# Designing a minibinder for an EexN family lipoprotein

The starting design is an 81-residue, three-helix minibinder that lies along a helical stretch of an EexN family lipoprotein from Undibacterium. All structures and outcomes here come from a structural model: they are plausible predictions, unconfirmed by experiment.

Target sequence (possibly a single domain): MKNTKQILKHLLLLTIASIAACSKPYEPKTIKYYAEHIAEAKLLVDKCVPQREKIVGYVNTPQGLDCNNAIEAYQNDQWDQYQKKLQESVNKFKRPFVAPK

Starting binder: SEAEELLEAISDDDEQYLLLAFLRILERIERNVRRNFKLFQAAFKLAEQVLDVLDSDEVSAEKLREIAQAAQKLEKEAENS

Predicted starting complex, target first:
Amino acid sequence: MKNTKQILKHLLLLTIASIAACSKPYEPKTIKYYAEHIAEAKLLVDKCVPQREKIVGYVNTPQGLDCNNAIEAYQNDQWDQYQKKLQESVNKFKRPFVAPK
Amino acid sequence: SEAEELLEAISDDDEQYLLLAFLRILERIERNVRRNFKLFQAAFKLAEQVLDVLDSDEVSAEKLREIAQAAQKLEKEAENS
């Protein structure tokens, strides 16, 4: 059945093309990129952290490097936001502490 | 431990000082919690709660106890990592 083999071949090629279009890039994005796209970094971290915990040698793959860069950018952003909020709270808090007692 | 000292101090009237002491503990353990992302998320979720309480004019003993218990769990898990 020549037509059947041809149809199956075209279906396989369509499947391969769809998988390739959805696959992650082999090159890790930088920490700077994720620092500018924190929502994207957070989404990746949620997906890749479980893989990092399960897969031996994950950190040595392109996906593992991408994950680590996203984690670092996300953690730096969270720490920076915490420091800003803390400073704001401390400034407000200083006035009540100087109140008479 | 510092979390235990926080728990002992909850009965004091100086709740604002205690909350600042908690945030200083968090800053000291920051490197350890970065090594484990689940601990990092828990630590920062707690830090947000503490900052919200610091911005409030009303601080209940129940809320302080809740925070102190969460801080004790966090410190224990950071030591076991």

Binder helices 2 and 3 meet the target around W79, Y82 and L86. At one end, the binder's Q16, L20 and L54 gather at target F93. At the other, the binder's R34, F37 and F40 lie around target Q75. Each step applies substitutions to the running best, initially this design.

## The ends and middle of the interface

Step 1 is Q16M/R34E/L51F. Q16 rests against the target's F93 and F97, R34 hydrogen-bonds to its Q75 and N76, and L51 covers its Y82, K85 and L86. The variant heavily underperforms in silico. The model cannot place it reliably, and no single substitution can be blamed.

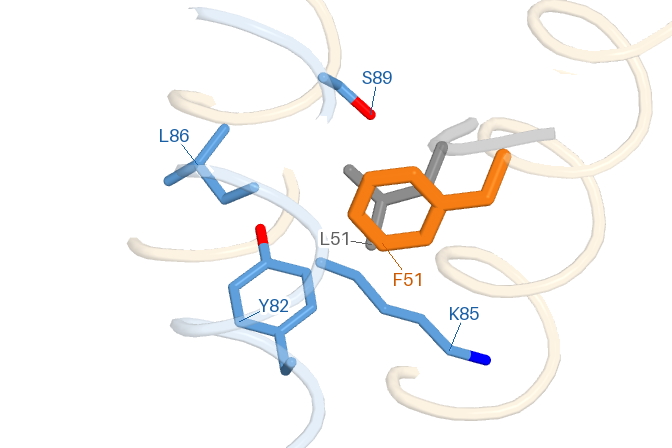
L51F near Y82, K85, L86 and S89, with the old side chain in gray, the new one in orange and target residues in blue. The close-ups each come from a single predicted structure, whose polar contacts are dashed; the text follows the consensus of the predictions, so the two can differ.

Step 2, D14N/L26W/F37M, changes a loop aspartate with no lasting contact, a leucine against target Y82, and a phenylalanine against target V45, V49 and Y74. It is a much poorer predicted binder, with no dependable pose. Tryptophan may crowd Y82, or methionine may fit less well than the flat ring.

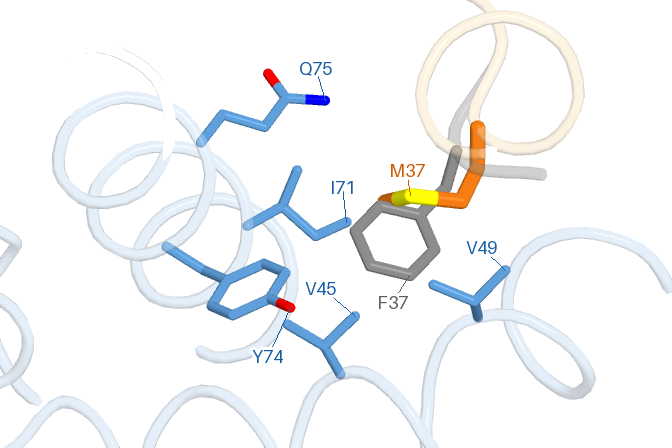
F37M with target V45, V49, I71, Y74 and Q75.

In step 3, L20E/L26A/R34Y replaces the residues touching target F93, Y82 and Q75/N76, respectively. The combination is predicted to be strongly deleterious. Its placement is uncertain, perhaps because it puts a charge beside an aromatic ring, trims a hydrophobic contact and removes the arginine all at once.

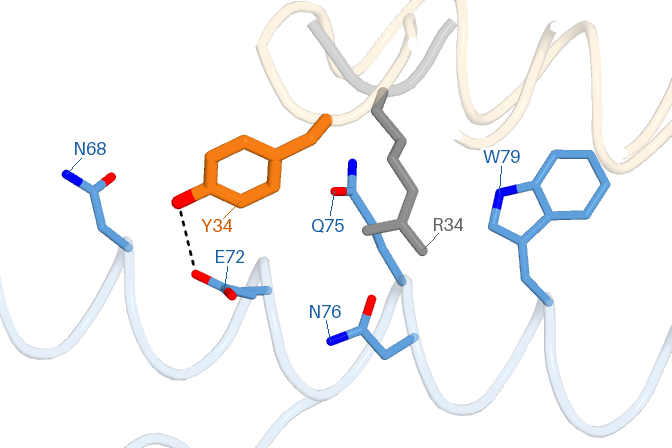
R34Y with target E72, Q75, N76 and W79.

## Helix 3 and the surface around target W79

Step 4 makes F37R alone, replacing the helix 3 ring that lies against the target's V45, V49 and Y74. This underperforms the starting design by a wide margin in silico. No convincing complex forms, suggesting that in these surroundings arginine cannot stand in for the ring's nonpolar contact.

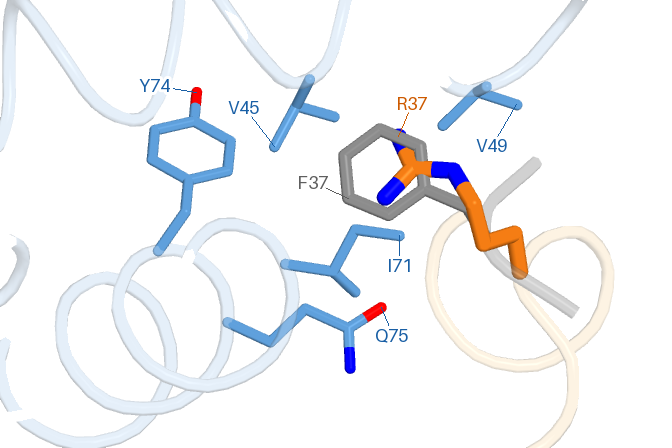
F37R beside target V45, V49, I71, Y74 and Q75.

Step 5 is F44K, further along helix 3, where the phenylalanine touches target Q78, W79 and Y82. The result is a far poorer predicted binder that the model cannot confidently dock. A charged amine is probably costly to bury among these aromatic rings.

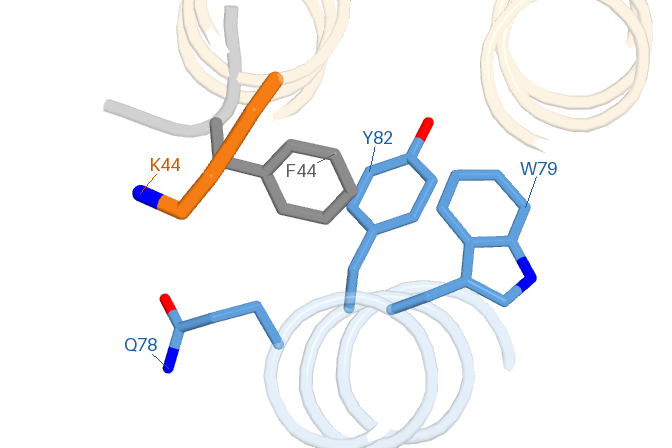
F44K facing target Q78, W79 and Y82.

Step 6 combines E30A/F37R/F44I. E30 lies against target W79, F37 against the V49 patch, and F44 against Q78, W79 and Y82. The variant outperforms the starting design in silico and becomes the running best. A30 only grazes W79, I44 rests on that ring, and R37 keeps contact with V49. Binder R34 gains a salt bridge and a hydrogen bond to target E72, and binder D52 pairs with target K85, while binder F40 loses target Q78.

Smaller nonpolar residues around W79 may let the binder settle differently, though no substitution can be credited individually. F37R was heavily penalized alone, so its effect evidently depends on its neighbors.

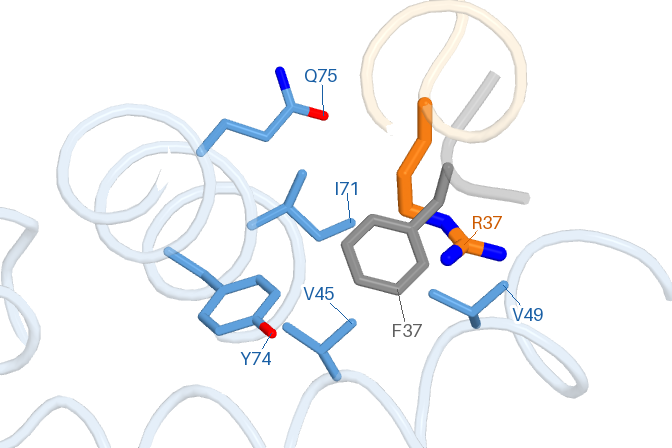
F37R among target V45, V49, I71, Y74 and Q75.

Step 7 introduces Y17H/F40V/E48L. Y17 brushes target R95, F40 lies against target Q75 and W79, and E48 skims target Y82 and K85. Together these are predicted to be highly deleterious, leaving no reliable pose. F40 has the most substantial contact, so shrinking it is a plausible but untested cause.

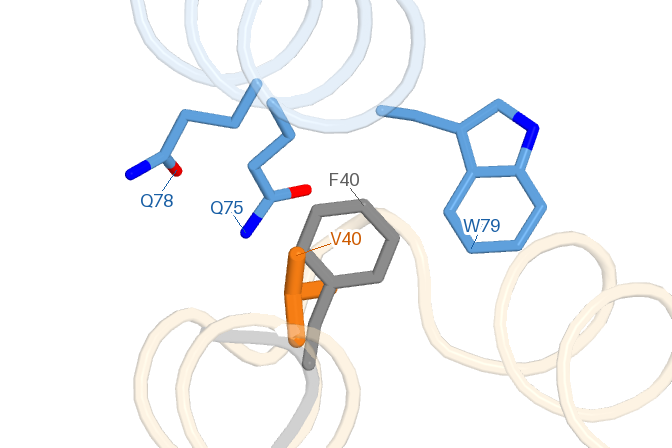
F40V next to target Q75, Q78 and W79.

## The R34 loop and the target's Y82–L86 patch

Step 8 tests R34E alone. The arginine, in the loop between helices 2 and 3, forms a salt bridge with target E72 and hydrogen bonds to E72, Q75 and N76. The variant underperforms sharply in silico. E34 retains only the backbone hydrogen bond to Q75. Reversing the charge likely turns attraction to E72 into repulsion, which may also have contributed in step 1.

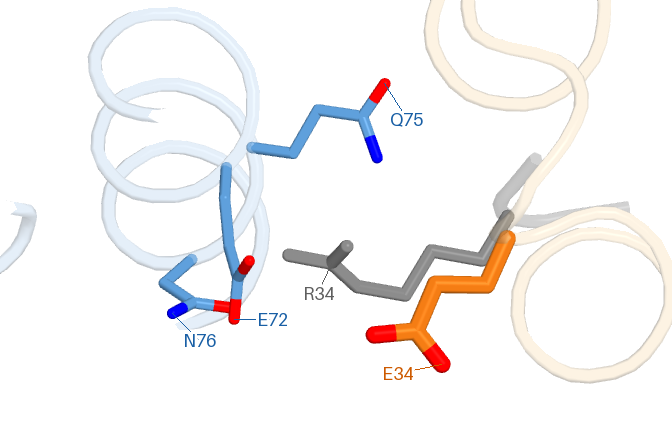
R34E near target E72, Q75 and N76.

Step 9, F40H/L51H/D55S, runs along helix 3. F40 touches target Q75 and W79, L51 covers target Y82, K85 and L86, and D55 hydrogen-bonds to target S89. This is a much poorer predicted binder, and its position is unresolved. The histidines make hydrophobic contact sites more polar, and serine may be too short to reach S89.

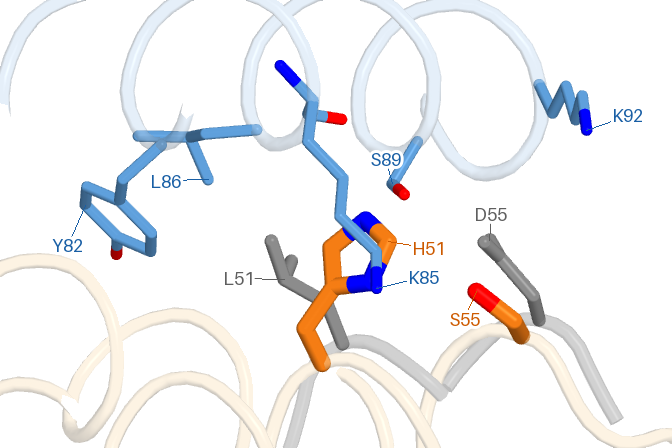
L51H and D55S with target Y82, K85, L86, S89 and K92, the variant laid onto the earlier design's pose.

Step 10 makes L51F by itself, at the leucine covering target Y82, K85 and L86. It is predicted to be beneficial and joins E30A/F37R/F44I in the running best. F51 touches the same residues, probably filling the patch more fully. On helix 2, Y17 gains contact with target F97, L20 with target S89, and L23 a backbone hydrogen bond to target Y82. The E27 side-chain hydrogen bond to target Y82 disappears, as do the I44 contact with target W79 and the D52 salt bridge to target K85. Step 1 also contained L51F, so a poor combination can conceal a useful substitution.

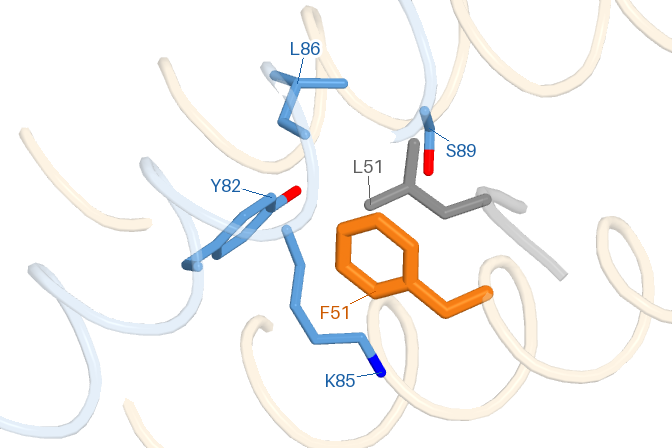
L51F against target Y82, K85, L86 and S89.

## Helix 2 and the target's C-terminal region

In step 11, L6W/Q16I/A21L alters residues touching the target's P100, F93 and F97, respectively. The variant underperforms markedly in silico. The binder shifts: I16 still meets F93, but W6 and L21 hold no stable contact, and binder Y17 leaves F97. The larger side chains may leave too little room for the target's terminal loop.

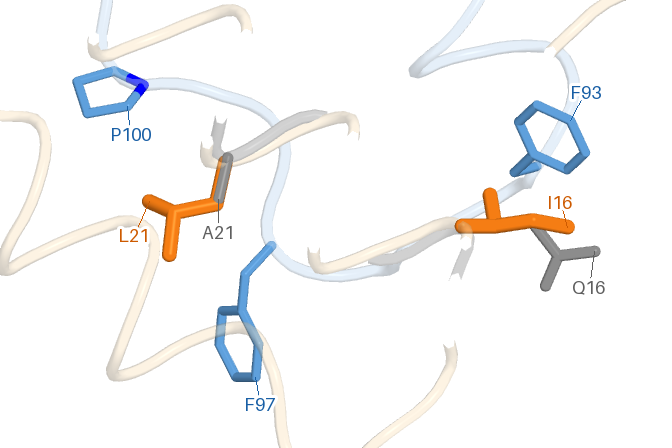
Q16I and A21L with target F93, F97 and P100.

Step 12 is D14N/Y17F/E27I. D14 now forms a salt bridge with target R95, while Y17 touches target F97 and hydrogen-bonds to the V98 backbone. E27 lies against target W79 and Y82 and hydrogen-bonds to Q83. The predicted effect is severely deleterious, with no trustworthy pose. Each substitution removes a charge or hydroxyl, so lost polar interactions are a reasonable explanation.

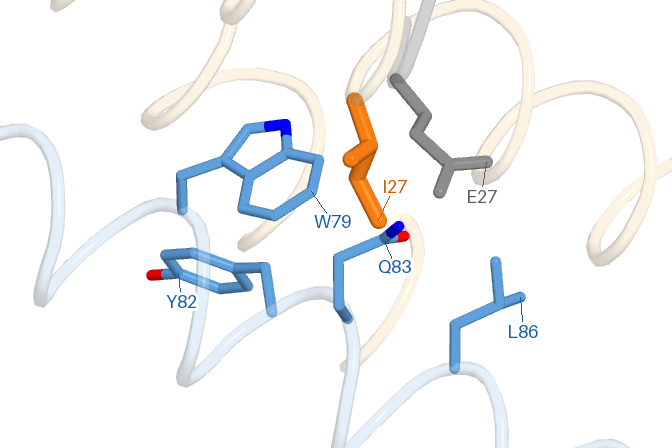
E27I beside target W79, Y82, Q83 and L86.

Step 13, L23K, replaces a central leucine that nestles against target Y82 and L86 and makes a backbone hydrogen bond to Y82. It yields a far poorer predicted binder. The pose moves, with K23 leaving Y82 to hydrogen-bond to target Q83 and touch L86 and Q87. The lysine probably seeks polar partners and pulls helix 2 out of register.

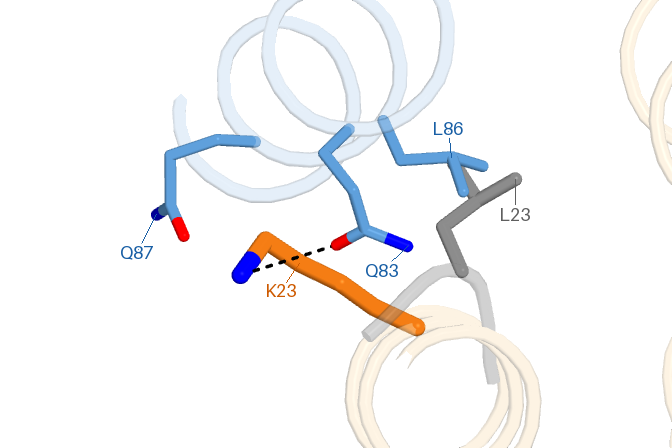
L23K with target Q83, L86 and Q87, the old binder laid onto the new pose.

## The rim and the aromatic contacts

Step 14 is R37H. The arginine touches target V49 and I71 but sits near the like-charged target R52. The substitution is predicted to be roughly neutral, so R37 stays. H37 keeps V49 and hydrogen-bonds to target Q75, while binder R34 loses its salt bridge to E72. Relief from repulsion and the new bond may offset that loss.

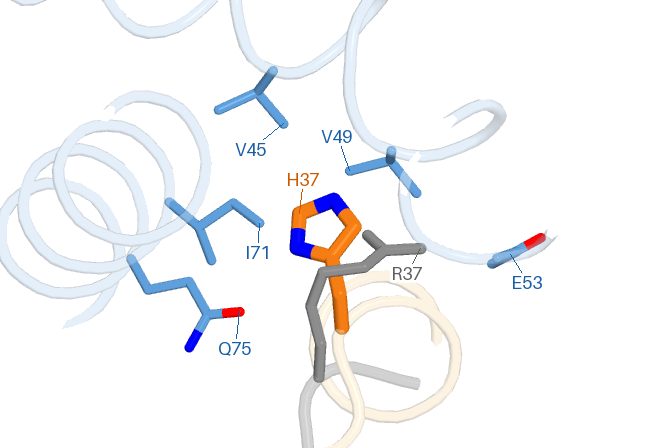
R37H near target V45, V49, E53, I71 and Q75.

Step 15 brings E2Y/E27K/F40Y. E2 grazes target P100 and K101, E27 engages target W79, Y82 and Q83, and F40 lies against target Q75, Q78 and W79. The variant greatly underperforms in silico, and the pose shifts. Y2 makes no lasting contact, K27 leaves Y82 and pairs with target D80, and Y40 hydrogen-bonds to Q78 and W79. Binder Q16 loses target F93. The new polar bonds may favor a placement that fits less well overall.

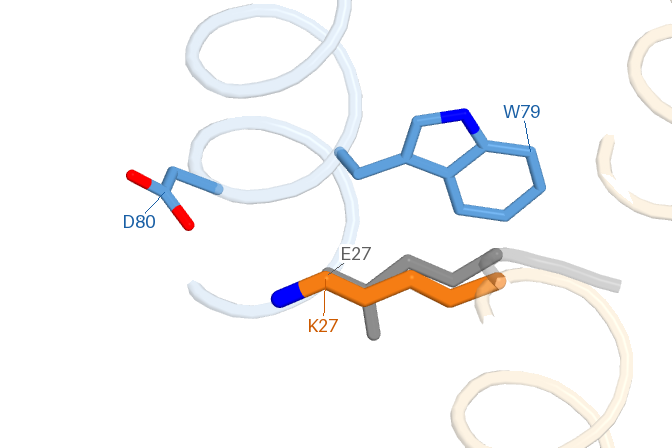
E27K with target W79 and D80, the old binder laid onto the new pose.

Step 16 makes Q16R/L20Y/R35E. Q16 touches target F93, L20 sits among target S89, V90, F93 and F97, and R35 has no persistent partner. These substitutions are predicted to be strongly deleterious. R16 only brushes F93, Y20 trades F97 for L86, and E35 stays unengaged. Binder A30 also loses target W79. Weaker contact with F93 and F97 may contribute, but the contacts do not fully explain so large a drop.

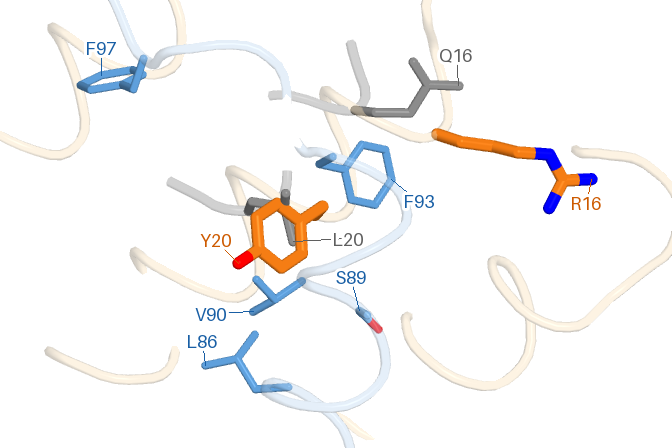
L20Y and Q16R with target L86, S89, V90, F93 and F97.

Step 17 is L26R/E27D/R34Y. L26 lightly touches target Y82, E27 engages target W79, Y82 and Q83, and R34 bonds to target E72, Q75 and N76. The outcome is a much poorer predicted binder with no settled placement. Tyrosine cannot form the E72 salt bridge, aspartate shortens the reach toward Q83, and R26 brings charge near Y82. Any of these could matter.

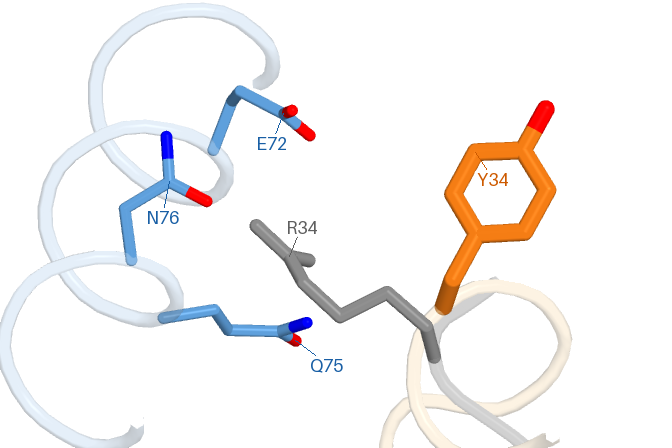
R34Y with target E72, Q75 and N76, the variant laid onto the earlier design's pose.

## The resulting complex

The best design overall comes from step 10 and carries E30A/F37R/F44I/L51F. It far outperforms the starting design in silico, with a confidently modelled interface.

Final binder: SEAEELLEAISDDDEQYLLLAFLRILERIARNVRRNRKLFQAAIKLAEQVFDVLDSDEVSAEKLREIAQAAQKLEKEAENS

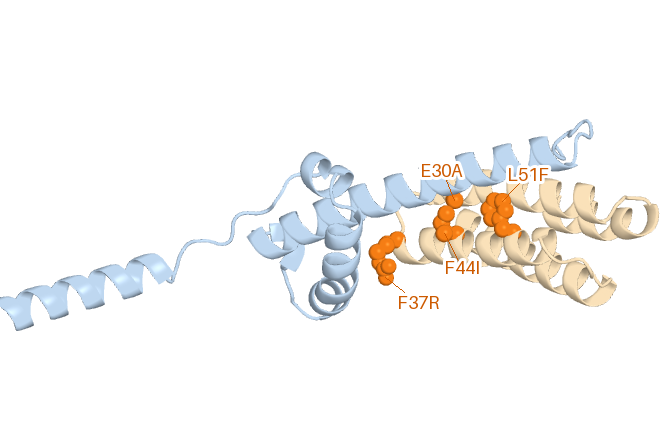
The whole final complex, with the target in pale blue, the binder in pale orange and side chains that differ from the start as orange spheres.

## What the target wants from a binder

The predictions favor nonpolar coverage of the target's W79, Y82 and L86. Binder position 51 does better with phenylalanine than leucine, and position 23 suits leucine. Lysine at 23 or 44 is strongly disfavored. A30 and I44 work as a set with R37. Position 37 depends on context: arginine is costly alone, but within that set arginine and histidine perform similarly.

At the polar end, the predictions favor arginine at binder position 34, facing target E72, Q75 and N76, and disfavor glutamate. At the other end, binder Q16, Y17, L20 and A21 engage target F93 and F97, while D14 pairs with target R95. These residues, along with the binder's L26, E27 and F40, are reasonable to keep, although they were changed only in combinations.

The models argue against burying charge in the aromatic center, and they suggest caution with added bulk beside the target's terminal loop. New hydrogen bonds and salt bridges bring no predicted gain in the variants where the binder slides from its position along Y82.